The starting design is a nanobody (VHH) modelled against bacterial holo-[acyl-carrier-protein] synthase. All structures here are predicted, and every binding outcome is computed from them rather than measured.

Target sequence: MTRQVRGIGVDVVDLARFAETLERTPGIRERLFTGDERDLPLESLAGRFAAKEALVKALRGSHGLSWTDVEVVVDDRGAPSFRLFGPARDRCDQLGVTALHLSISHDTTVATAFVVAEEG

Starting binder sequence: QWQLVESGGGLVQAGGSLRLSCTASGFTVGLAYIGWYRQTAGNEREWVAFIKFFDRTDYADSVKGRFTISRDNAKNTVYLQMNSLKPEDTAVYYCAATEGLVLEPAEDMEYWGQGTPVTVSS

Numbering is sequential along each chain, not by an antibody scheme. In the binder's CDR1, L31 rests on target G27 and I28. In CDR2, F53 and F54 cover a largely nonpolar helical surface, while R56 pairs with target D11. In CDR3, E99 pairs with target R31, and L101 lies against target V56, L65 and W67. Each trial modifies the best design so far, called the baseline.

## Trial 1: position 101

The substitution is L to M at position 101, where leucine contacts target K52, V56, L65 and W67. It is predicted to improve binding and is carried forward. Methionine keeps these contacts and the backbone hydrogen bond to target L65, and adds S66. Its longer, flexible chain probably fits better between helix and loop.

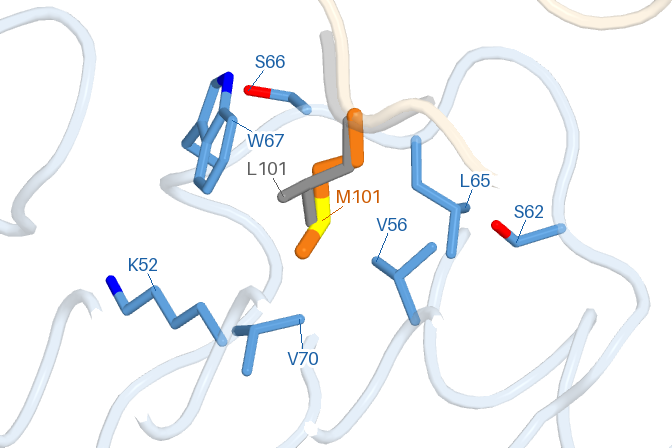
L (gray) to M (orange) at position 101, with target K52, V56, L65, S66 and W67 in blue. The close-ups each come from a single predicted structure, whose polar contacts are dashed; the discussion ignores those that don't recur across predictions.

## Trial 2: positions 34 and 54

I to M at position 34 accompanies F to I at position 54. The CDR1 isoleucine has no steady target contact, while the phenylalanine touches target R17, F18, T21 and F49. Predicted binding improves, and both enter the baseline. Binder M34 stays off the interface. I54 retains target F18 and T21 and makes a backbone hydrogen bond to R17, but neither substitution can be credited alone.

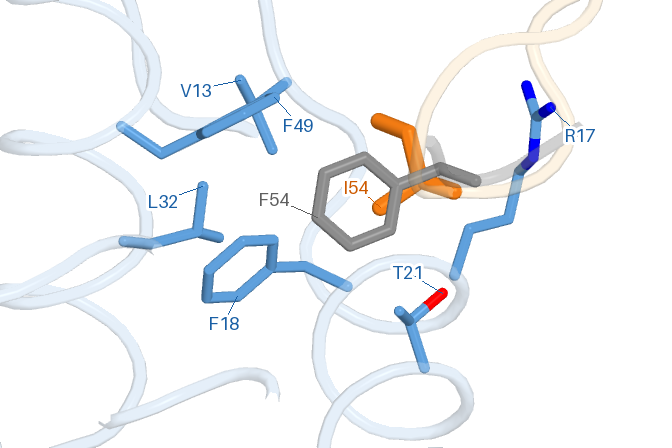
F to I at position 54, beside target R17, F18, T21 and F49.

## Trial 3: positions 100 and 103

This trial combines G to T at position 100 with L to Y at position 103. Glycine's backbone hydrogen-bonds to target W67, and leucine touches target V56, K57, R60 and G61. The pair is predicted to improve binding and is kept. Threonine trades the hydrogen bond for contact with target G64 and L65, while tyrosine may cover leucine's partners more fully.

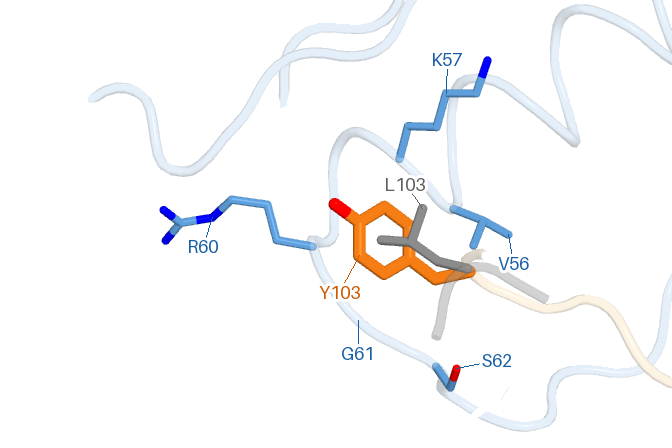
L to Y at position 103, with target V56, K57, R60 and G61.

## Trial 4: position 103

Y to L at position 103 removes the ring lying on target V56, K57, R60 and G61. The reversal is predicted to impair binding, so tyrosine stays. Leucine no longer reaches target G61, suggesting that a broad ring suits this surface.

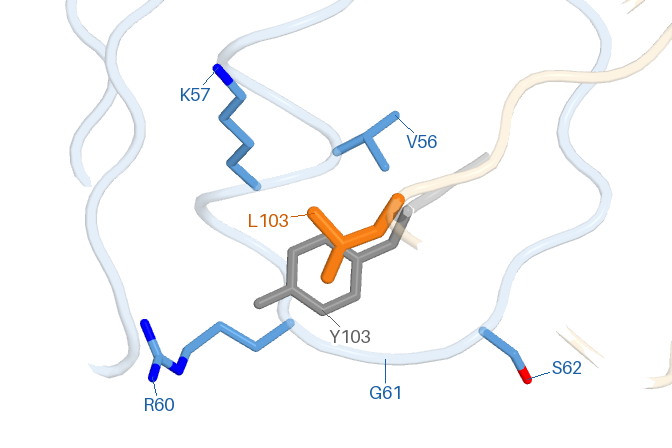
Y to L at position 103, with target V56, K57, R60 and G61.

## Trial 5: positions 99 and 102

E to M at position 99 comes with V to N at position 102. Glutamate forms a salt bridge with target R31, and valine grazes target V56. Together the substitutions impair predicted binding and are dropped. Methionine contacts target R31 and hydrogen-bonds to it through the backbone, while asparagine remains peripheral. The lost charge pair is a plausible cause, though not isolated.

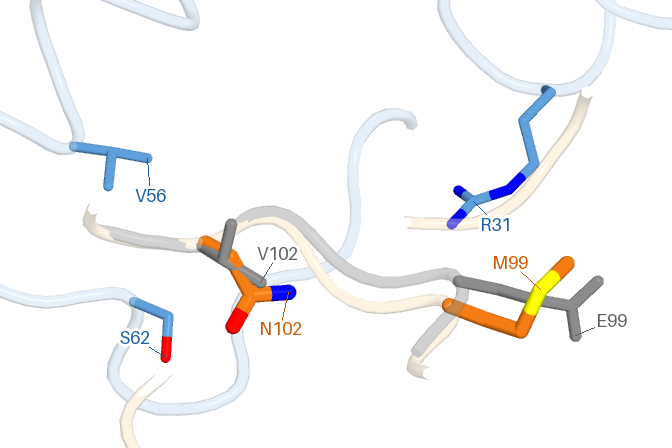
E to M at position 99 and V to N at position 102, near target R31, V56 and S62.

## Trial 6: position 101

M to T at position 101 replaces the residue nestled among target K52, V56, L65, S66 and W67. Predicted binding is greatly impaired, and methionine remains. Threonine hydrogen-bonds to target E53 and touches V56 and W67, but loses the backbone bond to L65. It is probably too short to fill the site.

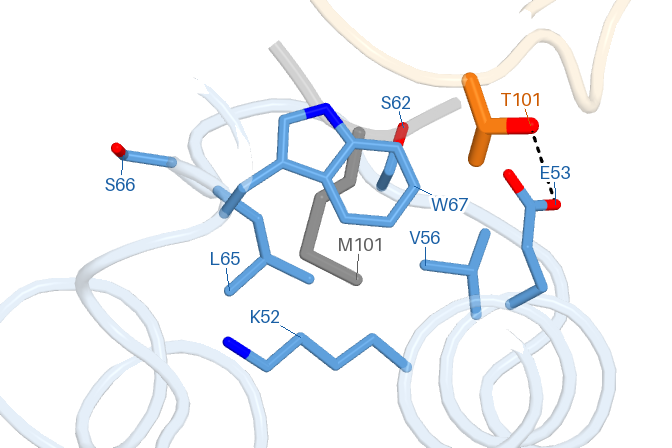
M to T at position 101, among target E53, V56, L65 and W67.

## Trial 7: position 101

M to K at position 101 puts a charge where methionine meets target K52, V56 and L65 through W67. This is predicted to impair binding severely and is discarded. Lysine only brushes target S62, perhaps because its charge is poorly tolerated among nonpolar residues and beside the target's own lysine.

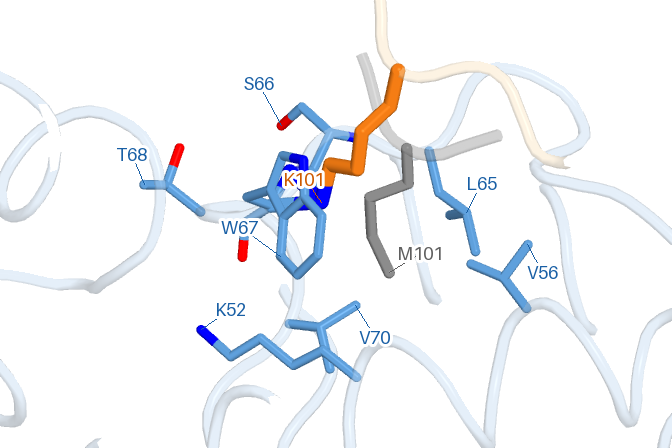
M to K at position 101, with target K52, V56, L65 and W67.

## Trial 8: position 56

R to V at position 56 replaces an arginine that pairs with target D11 and hydrogen-bonds to the V12 backbone. Modelled binding is impaired, so the baseline stands. Valine rests on target R17 instead, apparently a poor exchange for polar bonds to the strand.

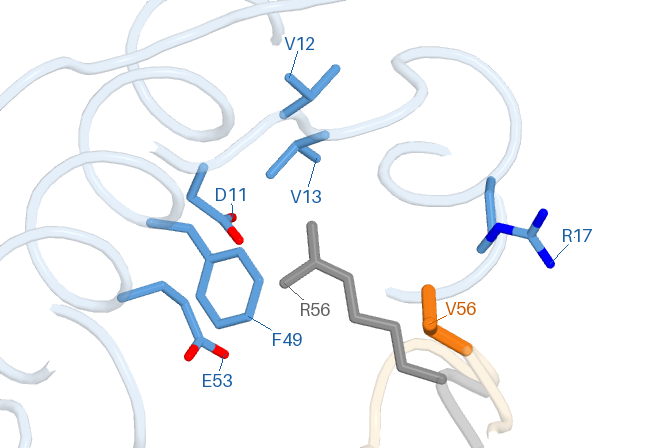
R to V at position 56, near target D11, V12 and R17.

## Trial 9: position 31

The substitution is L to S at position 31, where leucine covers target T25, G27 and I28 and makes a backbone hydrogen bond to target R31. It is predicted to impair binding and is not kept. Serine touches only target R31 and seems too small and polar to replace leucine's packing.

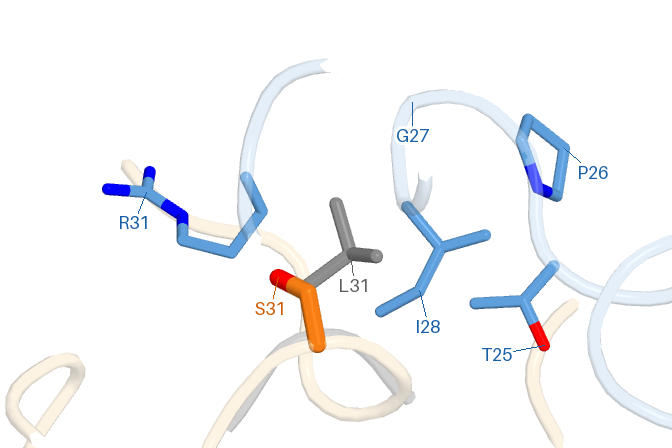
L to S at position 31, beside target T25, G27, I28 and R31.

## Trial 10: position 99

E to P at position 99 alters the partner of target R31. The prediction is impaired binding, and glutamate stays. Proline only skims target R31 and W67. The missing salt bridge probably matters, although proline may also constrain the loop.

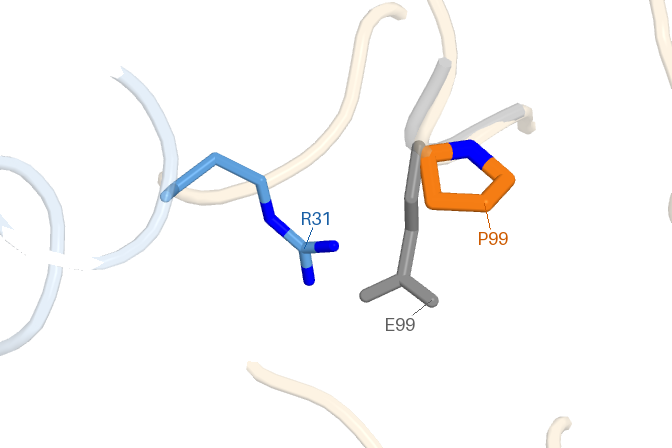
E to P at position 99, facing target R31.

## Trial 11: positions 54 and 99

I to F at position 54 joins E to S at position 99. Isoleucine contacts target R17, F18 and T21, and glutamate pairs with target R31. The combination impairs computed binding and is set aside. Phenylalanine additionally reaches target L32 and F49, but serine makes little contact. The extra packing may not offset the lost salt bridge.

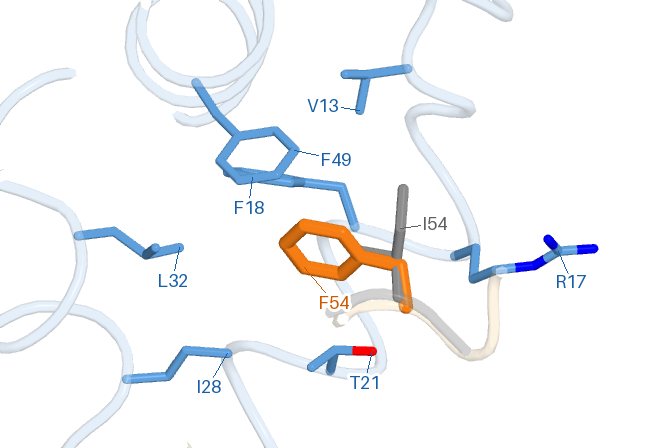
I to F at position 54, among target F18, T21, L32 and F49.

## Trial 12: positions 52 and 101

K to H at position 52 is paired with M to Y at position 101. The binder's CDR2 lysine forms a salt bridge with target E53, and methionine spans target K52, V56 and L65 through W67. Predicted binding is strongly impaired, so neither is retained. Histidine touches target F49 and hydrogen-bonds to E53, while tyrosine loses the backbone bond to target L65. Lost charge pairing and a bulky ring could both contribute.

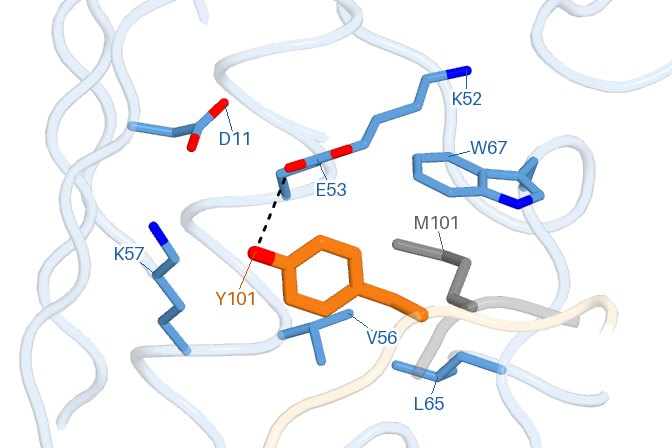
M to Y at position 101, with target E53, V56, K57 and W67.

## Trial 13: positions 101 and 103

M to W at position 101 and Y to D at position 103 change residues that both touch target V56 and reach L65 and R60, respectively. They are predicted to impair binding and are dropped. Tryptophan keeps methionine's neighbours, but its backbone bond shifts from target L65 to S62. Aspartate touches only target V56, so reduced coverage may be partly responsible.

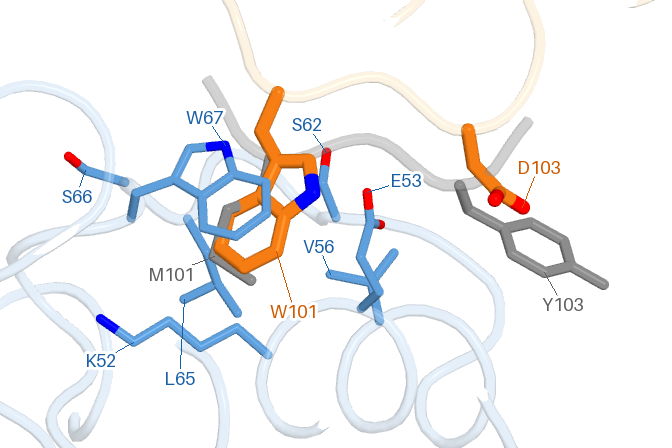
M to W at position 101 and Y to D at position 103, near target V56, S62, L65 and W67.

## Trial 14: position 54

I to E at position 54 introduces an acid where isoleucine lies on target F18 and T21. This impairs modelled binding, leaving the baseline unchanged. Glutamate keeps the backbone bond to target R17 and touches T21 and F49, but loses F18. The aromatic surroundings probably disfavor a charge.

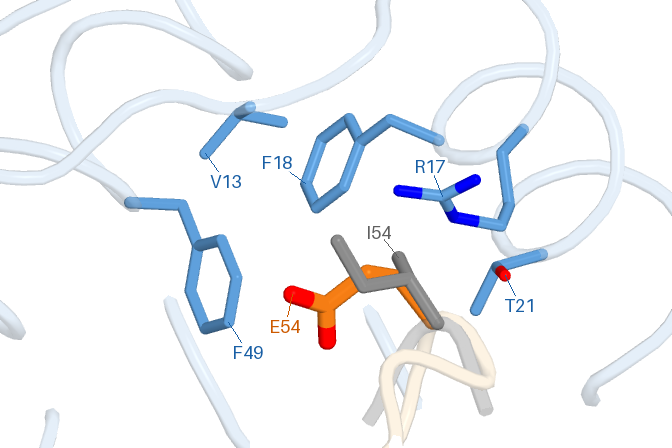
I to E at position 54, beside target R17, F18, T21 and F49.

## Trial 15: positions 53 and 101

F to S at position 53 accompanies M to W at position 101. Phenylalanine sits among target I28, L32, F49 and W67, and methionine also meets W67 while bonding to target L65. The pair is predicted to impair binding greatly and is discarded. Serine makes only glancing contacts, and tryptophan's backbone again bonds to target S62. Vacating the hydrophobic patch likely contributes, though the effects are not separated.

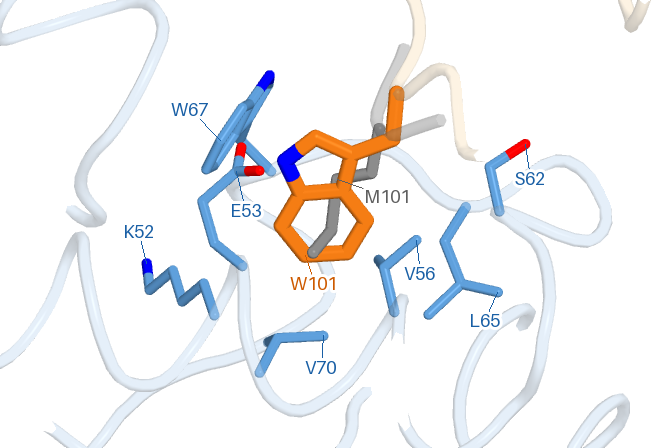
M to W at position 101, with target V56, S62, L65 and W67.

## Trial 16: position 31

L to M at position 31 exchanges the branched side chain on target T25, G27 and I28 for a linear one. Predicted binding is impaired, and leucine stays. Methionine preserves the backbone hydrogen bond but lies against target R31 in place of T25. Shape, as well as hydrophobicity, appears to matter.

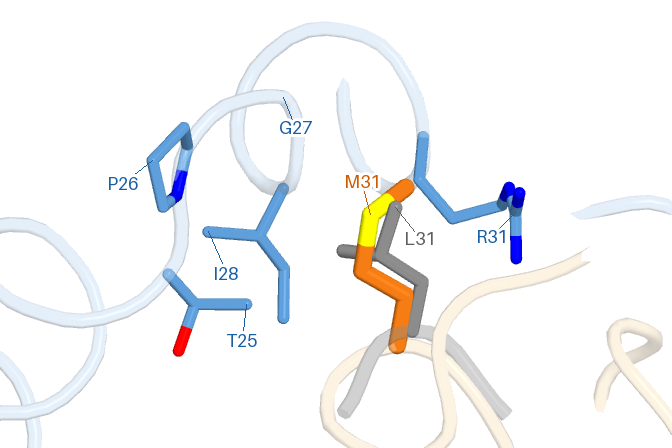
L to M at position 31, near target T25, G27, I28 and R31.

## Trial 17: positions 56 and 102

R to T at position 56 comes with V to I at position 102. Arginine bonds to target D11 and V12, whereas valine just brushes target V56. A large impairment of binding is predicted, so both are dropped. Threonine only grazes target R17, and isoleucine remains marginal. The lost strand bonds probably contribute, but the contacts do not clearly explain the larger penalty than in trial 8.

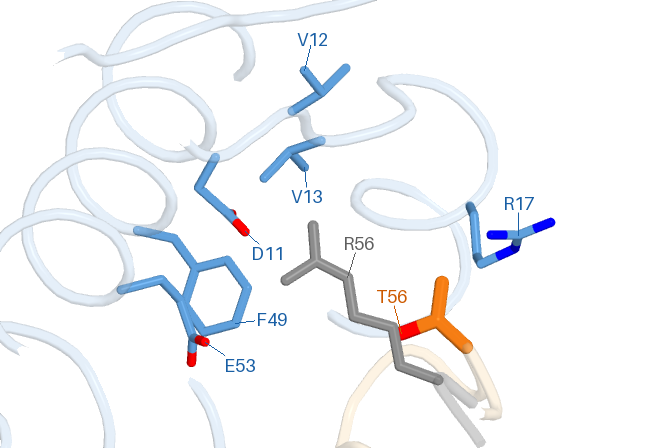
R to T at position 56, with target D11, V12 and R17.

## Trial 18: positions 54 and 100

I to F at position 54 and T to G at position 100 restore starting residues. Isoleucine contacts target R17, F18 and T21, and threonine touches target G64 and L65. The reversal is predicted to impair binding and is not adopted. Phenylalanine gains target F49 but loses the backbone bond to R17, while glycine trades loop packing for a backbone bond to target W67. Either exchange could be responsible.

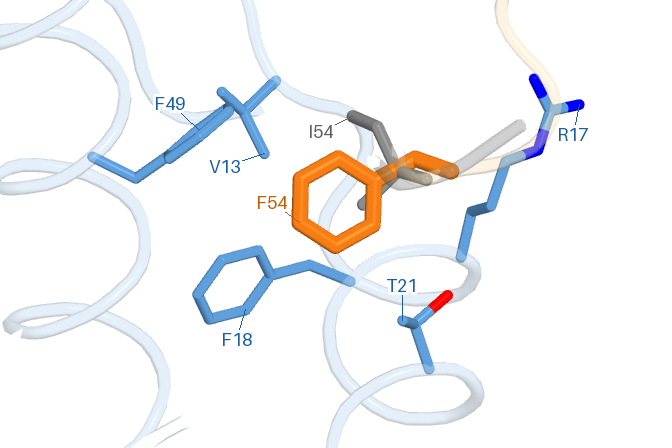
I to F at position 54, beside target R17, F18, T21 and F49.

## The final design

The best design is the baseline set in trial 3, carrying M34, I54, T100, M101 and Y103. Together these substitutions are predicted to improve binding greatly over the start, and the interface is modelled with confidence.

Final binder sequence: QWQLVESGGGLVQAGGSLRLSCTASGFTVGLAYMGWYRQTAGNEREWVAFIKFIDRTDYADSVKGRFTISRDNAKNTVYLQMNSLKPEDTAVYYCAATETMVYEPAEDMEYWGQGTPVTVSS

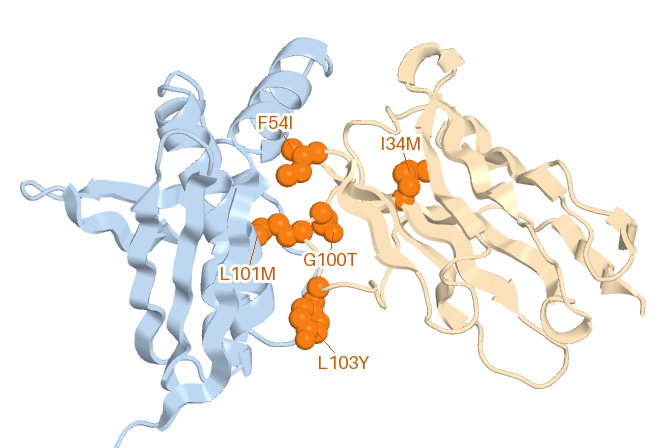
The final complex, with the target pale blue, the binder pale orange and side chains that differ from the start as orange spheres.

The predictions favor well-fitted nonpolar packing supported by charge pairs. In the binder's CDR3, they favor flexible methionine at 101, backbone-bonded to target L65, and a broad tyrosine ring at 103. Leucine is preferred at 31, and isoleucine over an acid at 54. Support for an aromatic ring at 53, threonine at 100 and isoleucine over phenylalanine at 54 comes only from combined substitutions.

The favored charges are binder R56 facing target D11, binder E99 facing target R31 and, less certainly, binder K52 facing target E53. The predictions argue against removing these charges, shrinking the side chains at 31, 53 or 103, and especially placing a short polar or positively charged residue at 101.